Minibinder changes against ribosomal RNA large subunit methyltransferase H

The target is ribosomal RNA large subunit methyltransferase H from an unclassified Lactobacillus.

Target sequence: MLKIKIIAVGKIKEKYFQAGIDEYQKRMQIFAKTELITVSEEKFNGTPGEQQIKKIVEQEALRINEQIKPGEYVIANMIQGKQLSSIEFAKEISKIELTSSTIDFIIGGSYGLPDNFQRDLAISFGKMTFPHQLFRLVLCEQIYRALMINNHRQYHK

Starting binder: DEEEDKEELIELMDSVHEAADNGEFKDEEDFDEFVENLMEEKPFSDDPEFAKAIRQLIEILKHMFF

Predicted structure:
């Protein structure tokens, strides 16, 4: 059975976002083992400059990398990533399952991920700025949708 | 109400998800009409932060289909 890890920077503050995430995680468990892992944000007093932002994202990336095991397929959510339709996303997951038993989805903090973050695939949900809590919820729903597509072909005829 | 906000959030996502799975959106206009009709039938909470989150959610979902 496929295992899905979602590794994200920062705590969910709003209870309705957390409840939505929990609901879609529960639904995903019909098709895959799931694990949601939160790593700490790197704190900075005030508004960081370019050099401070670089250090922030590098420290957060170190914490993320501690949660990634060798051999796991790594999908990073990055602004420069591939923009995939729900059908294309489902196809990518199905393709990855042929060679990997675990997929790690990475969501960076407020300043994203370093450009050189090690990943097998980078995806994007667009260039718009969102709270990362909302982005986490959308990712959970889209993973669930992809699993539904891959297991319920009758909805795509 | 946190319970009510959760229900509204999940219902929105489930309704859009089901419509997309059934092939109901051919273009952005179909999506916009679907969302407008859905929101007229069941207005969401007046809480400004929740309303903003819902509008952002709609934009993300639209972007993912088109």
């Amino acid at each position: 059975m496929l295992k899905i890890k979602i590794i994200a920077v920062g705590k969910i503050k709003e209870k309705y976002f957390q409840a939505g995430i929990d609901e879609y995680q529960k639904r995903m468990q019909i098709f895959a083992k799931t694990e949601l892992i939160t790593v700490s944000e790197e704190k900075f007093n005030g508004t960081p400059g370019e050099q401070q932002i670089k250090k922030i994202v590098e420290q957060e990336a170190l914490r993320i990398n501690e949660q990634i095991k060798p051999g796991e397929y790594v999908i990073a959510n990055m602004i420069q990533g591939k923009q995939l339709s729900s059908i294309e996303f489902a196809k990518e997951i199905s393709k990855i399952e042929l060679t990997s038993s675990t997929i790690d989805f990475i969501i960076g903090g407020s300043y994203g991920l370093p450009d050189n973050f090690q990943r097998d695939l980078a995806i994007s949900f667009g260039k718009m700025t969102f709270p990362h809590q909302l982005f986490r919820l959308v990712l959970c729903e889209q993973i669930y949708r992809a699993l539904m597509i891959n297991n319920h072909r009758q909805y795509h005829k | 109400d946190e319970e009510e906000d959760k229900e509204e959030l999940i219902e929105l996502m489930d309704s859009v998800h089901e419509a997309a799975d059934n092939g109901e959106f051919k273009d952005e206009e179909d999506f916009d009409e679907f969302v407008e009709n859905l929101m007229e039938e069941k207005p969401f909470s007046d809480d400004p932060e929740f309303a903003k989150a819902i509008r952002q959610l709609i934009e993300i979902l639209k972007h993912m289909f088109f």

All structures and binding effects here are computed, not measured.

Trial 1. Assuming the binder acquires K6A/I10T, the complex is predicted to be more stable. Both positions lie in the binder's first helix. Ala6 keeps the lysine's contact with target Ala19 and adds Tyr16. Thr10 still rests on target Gly20 and Glu23, and gains a backbone hydrogen bond with Tyr24. Either change could be responsible, and the pair becomes the baseline.

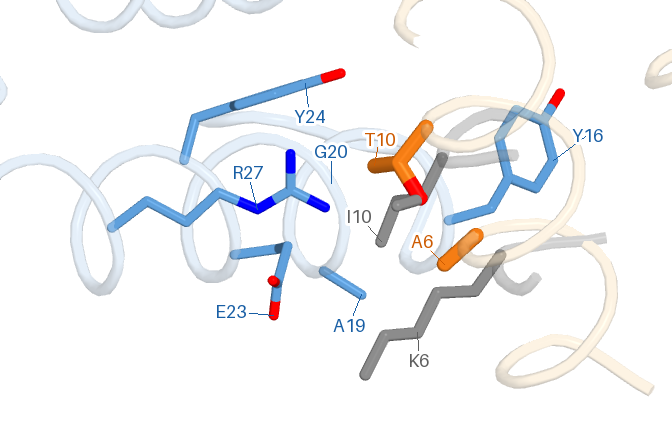
I10T and K6A near target Tyr16, Ala19, Gly20, Glu23 and Tyr24, with old side chains gray, new ones orange and target residues blue. These views use one predicted model apiece and draw its polar contacts as dashes; the text goes by what most predictions agree on, which may be fewer bonds.

Trial 2. If the binder undergoes D5I/H17R, the complex is expected to form less readily. Ile5 lies against target Tyr16, as the aspartate does. Arg17 turns the histidine's hydrogen bond with target Glu141 into a salt bridge and bonds to Gln142, but brings positive charge close to Arg145. The cost cannot be assigned to either change, and the baseline stays.

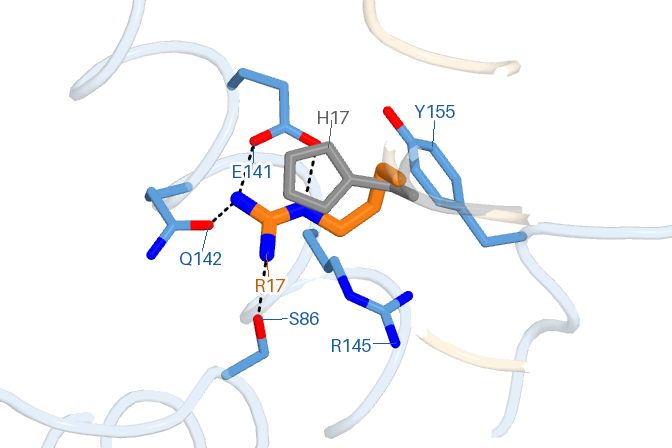
H17R among target Ser86, Glu141, Gln142, Arg145 and Tyr155.

Trial 3. E18D/D21E renders the binder more potent in the prediction. Glu18 has no stable partner, whereas the shorter Asp18 forms a salt bridge with target Arg145. Glu21 retains the aspartate's bridge to that arginine but loses a hydrogen bond to target His156. The added charge pairing plausibly explains the gain, and both changes are kept.

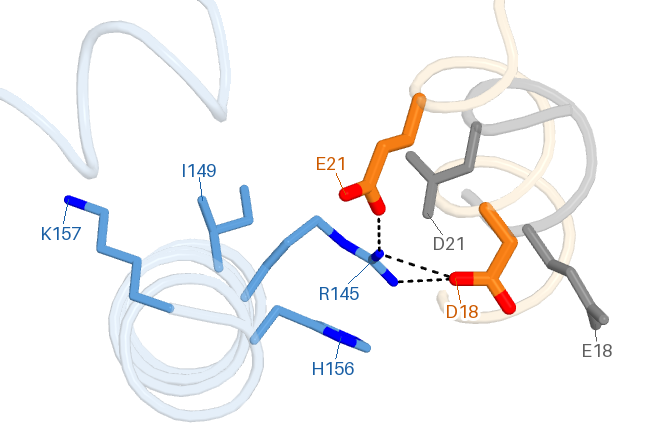
D21E and E18D beside target Arg145, Ile149 and His156.

Trial 4. The T10S/I60P change seems to hurt predicted binding badly. The variant has no reliable placement on the target. In the baseline, Ile60 in the binder's third helix sits against target Phe130, Leu134 and Val138. Proline probably disrupts that helix, while serine removes a methyl group from the residue facing target Gly20, Glu23 and Tyr24. Neither is kept.

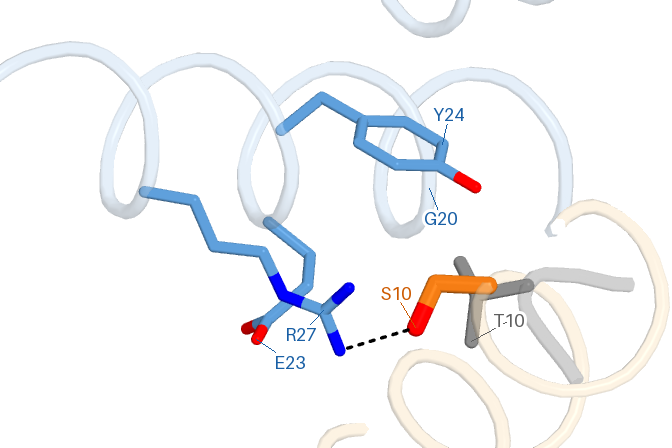
T10S with target Gly20, Glu23, Tyr24 and Arg27.

Trial 5. Swapping in L9D/F50Y is predicted to leave a much weaker binder. No bound arrangement can be trusted here either. Binder Leu9 normally covers target Tyr16 and Phe17, and binder Phe50 also meets Tyr16. A carboxylate against those rings is likely more costly than an extra hydroxyl at position 50, though the two are not tested apart. Both are dropped.

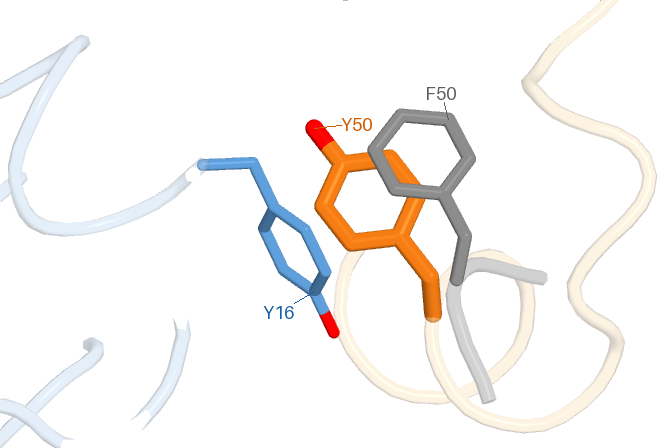
F50Y beside target Tyr16, with the variant overlaid on the earlier design's pose.

Trial 6. The L9M/M64K variant's computed binding falls far below the baseline's. Met9 preserves the leucine's contacts and adds target Leu137. Lys64, in the third helix, hydrogen-bonds to target Gln142 but gives up the methionine's packing against Phe125 and Val138. One polar bond may be a poor trade for that nonpolar contact. The baseline stands.

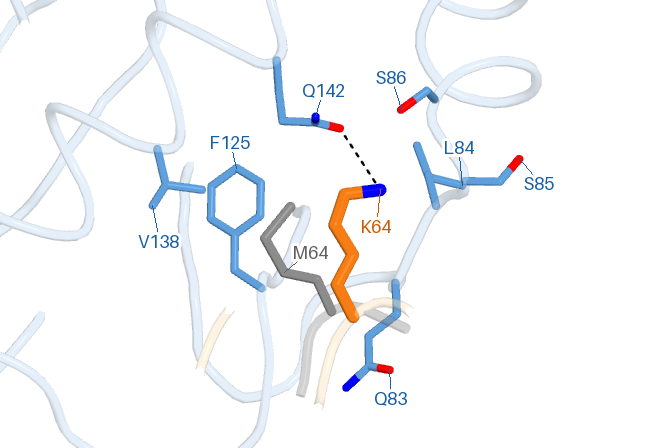
M64K near target Phe125, Val138 and Gln142.

Trial 7. Assuming the binder acquires H17R/I60M, the modelled complex is more stable. Met60 keeps the isoleucine's partners and extends to target Phe125 and Phe135, suggesting that a long, flexible side chain fits this hydrophobic patch. Arg17 bridges to target Glu141 and hydrogen-bonds to Ser86, still close to the like charge of Arg145. Since H17R also appears in the weaker variant of trial 2, Met60 is the likelier contributor, but it is never tested alone. Both carry forward.

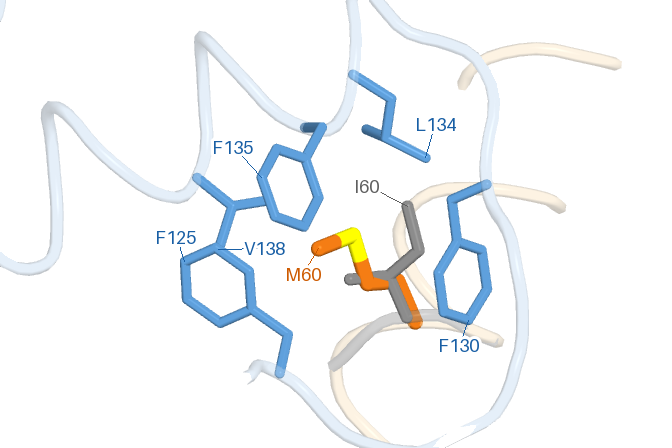
I60M against target Phe125, Phe130, Leu134, Phe135 and Val138.

Trial 8. If the binder undergoes D14N/R17F/A53R, the complex is predicted to form far less readily. Asn14 keeps a hydrogen bond to target Tyr24 and adds bonds to Tyr155 and Arg145, but loses the salt bridge to Arg27. Phe17 on the binder cannot pair with the charge of target Glu141. In the third helix, bulky Arg53 loses the alanine's contact with target Phe17. The whole binder shifts, pulling its Gln-free amino-terminal stretch, including Asp5 and Leu9, off target Tyr16. Lost charge pairing and crowding may both contribute, and nothing is kept.

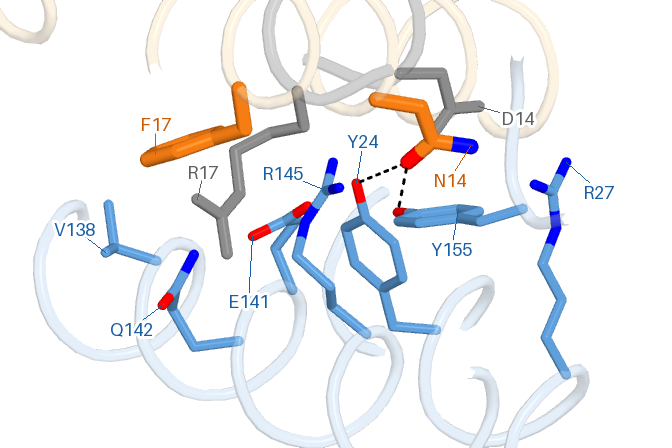
R17F and D14N near target Tyr24, Arg27, Glu141, Arg145 and Tyr155.

Trial 9. A6T/E49Q/Q56Y renders the binder far less potent in the model. Thr6 leaves target Tyr16 for Ala19 and Glu23. In the third helix, Gln49 only grazes the target, and Tyr56 meets target Pro131 just as the glutamine does. Binder Leu9 loses target Phe17 and binder Thr10 loses Gly20, hinting that the first helix seats less well, but the contacts do not fully explain so large a drop. The baseline stays.

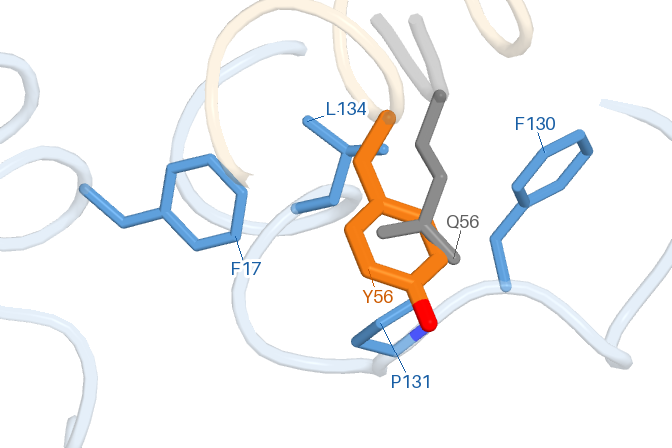
Q56Y near target Phe17, Phe130, Pro131 and Leu134.

Trial 10. The A6P/M60L change seems to hurt computed binding. Pro6 loses the alanine's contact with target Tyr16, and binder Glu2 and Asp5 also let go of the target, as might follow from a distorted helix. Leu60 holds most of the methionine's patch but falls short of target Phe125. Both are discarded.

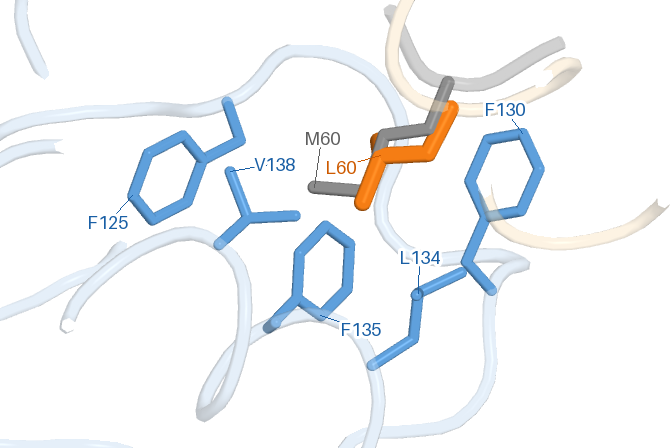
M60L against target Phe125, Phe130, Leu134, Phe135 and Val138.

Trial 11. Swapping in L9K/E21K is expected to leave a far weaker binder. The model finds no convincing way to dock it. Lys9 would put a charge where leucine meets target Tyr16, Phe17 and Leu137. Lys21 replaces an acid that only brushes target Arg145 in this baseline, and could repel that arginine. Neither is kept.

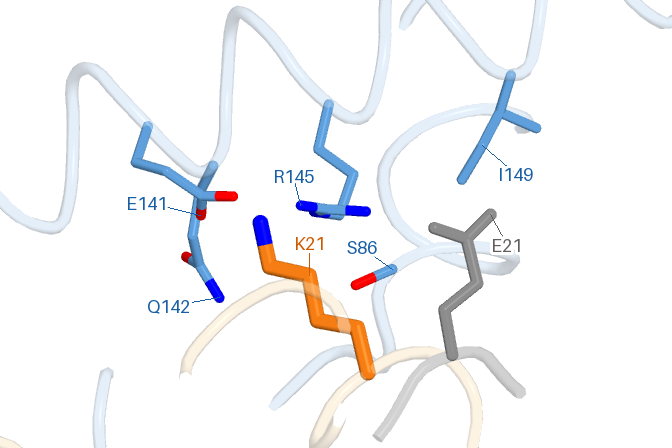
E21K near target Arg145 and Ile149, with the variant overlaid on the earlier design's pose.

Trial 12. The D5Q/T10I/E49K variant's predicted binding outperforms the baseline's. Gln5 stays against target Tyr16. Position 10 returns to isoleucine, keeping target Gly20 and Glu23 but losing the bond with Tyr24, which therefore looks dispensable. Lys49 replaces a barely engaged glutamate and forms a salt bridge with target Glu14. That bridge is a plausible, though not isolated, source of the gain. All three join the baseline.

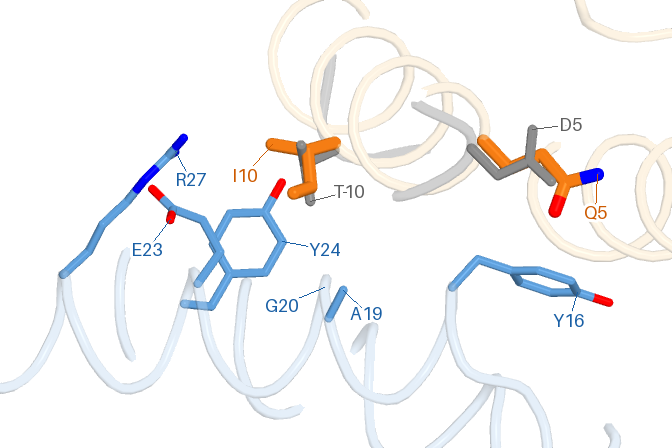
T10I and D5Q beside target Tyr16, Gly20, Glu23 and Tyr24.

Trial 13. Assuming the binder acquires E3Q/D14E, the complex is predicted to be about as stable as before. Position 3 goes from no steady contact to skimming target Ala19. Glu14 preserves the aspartate's bonds to target Tyr24 and Arg27 and adds Tyr155, while binder Glu2 loses its salt bridge to target Lys15. Either acid appears to serve at position 14, and the baseline is unchanged.

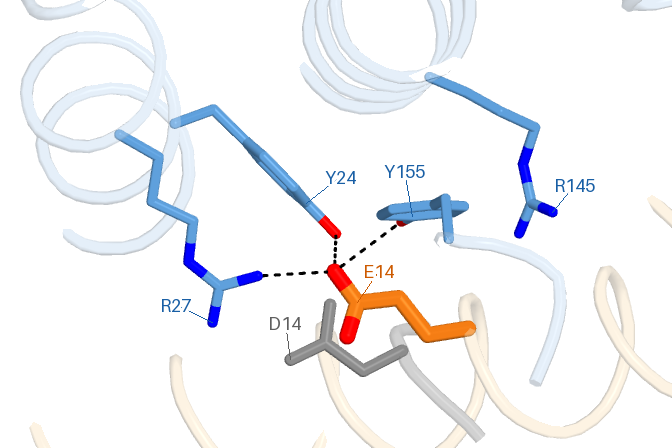
D14E with target Tyr24, Arg27 and Tyr155.

Trial 14. If the binder undergoes M13R/E21K/F50L, the complex is expected to form far less readily. Its position on the target becomes uncertain. Arg13 would force a charge into the largely nonpolar site that methionine fills among target Tyr24, Leu137, Val138 and Glu141. Lys21 removes a salt bridge to target Arg145, and Leu50 takes an aromatic ring away from target Tyr16. Any of these could matter, and all are dropped.

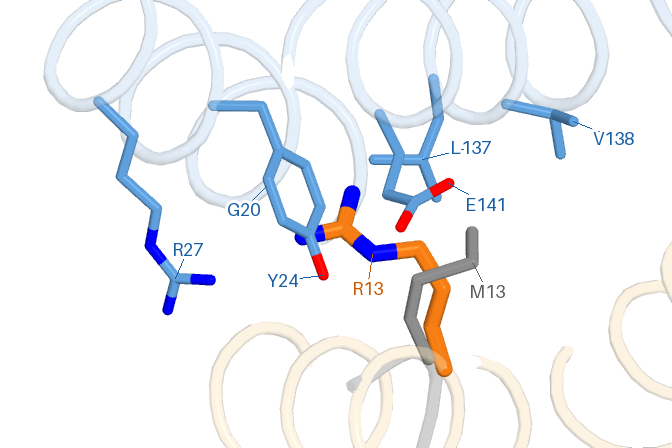
M13R among target Tyr24, Leu137, Val138 and Glu141, with the variant overlaid on the earlier design's pose.

Trial 15. I10V/F50D renders the binder less potent in the prediction. Val10 leaves target Gly20 and touches Tyr24 and Arg27 instead. Asp50 still meets target Tyr16 but sits near the like charge of target Glu14, a likely penalty. Binder Asp14 also loses its bridge to target Arg27, and binder Leu9 loses target Phe17 and Leu137. The baseline stays.

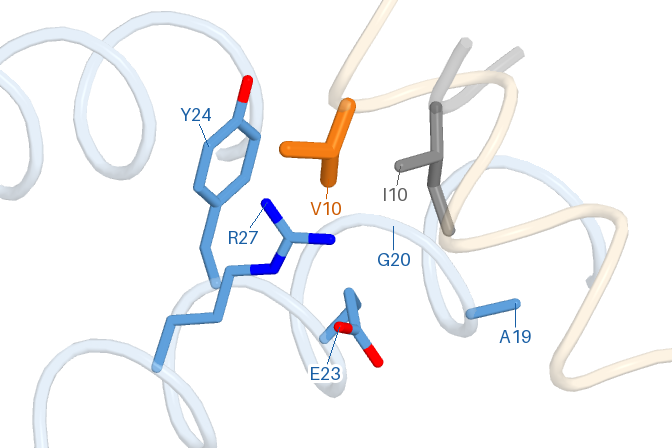
I10V near target Gly20, Glu23, Tyr24 and Arg27.

Trial 16. The Q5A/R17F change seems to do next to nothing to predicted binding. Ala5 still touches target Tyr16. Binder Phe17 lies against target Glu141 and Gln142, giving up the arginine's salt bridge and hydrogen bond but also its closeness to Arg145. These effects may cancel, which suggests that R17F alone does not explain trial 8. The baseline is retained.

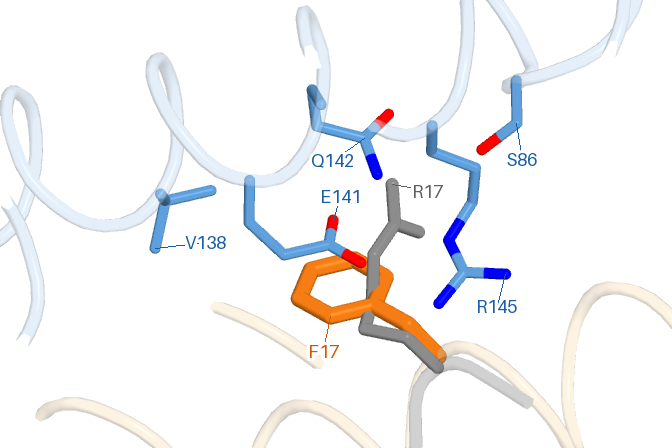
R17F near target Ser86, Glu141, Gln142 and Arg145.

The best design is the one from trial 12, carrying D5Q/K6A/H17R/E18D/D21E/E49K/I60M relative to the start. It is predicted to bind far better than the starting binder, with a confidently modelled interface.

Final binder: DEEEQAEELIELMDSVRDAAENGEFKDEEDFDEFVENLMEEKPFSDDPKFAKAIRQLIEMLKHMFF

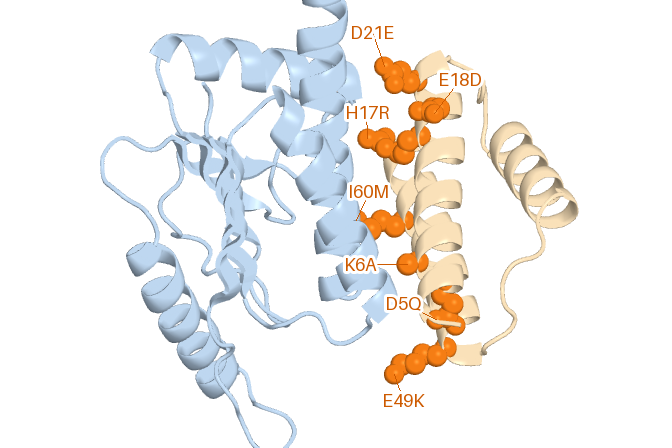
The final complex, with the target pale blue, the binder pale orange and side chains that differ from the start as orange spheres.

The predictions favor a hydrophobic core supplied by the binder's first and third helices, though every trial combines changes and so single-position preferences remain inferences. Binder Leu9 and Phe50 cover target Tyr16, binder Met13 lies among target Tyr24, Leu137 and Val138, and binder Met60 and Met64 fill the patch around target Phe125 and Val138. Small alanines suit binder positions 6 and 53, and isoleucine or threonine serves at 10.

Around that core, the predictions favor complementary charges: an acid at binder position 14 for target Arg27, acids at 18 and 21 for target Arg145, and lysine at 49 for target Glu14. Binder positions 5 and 17 appear more tolerant. The things to avoid are charges at binder positions 9, 13, 50 and 64, lysine at 21, and proline within the contacting helices.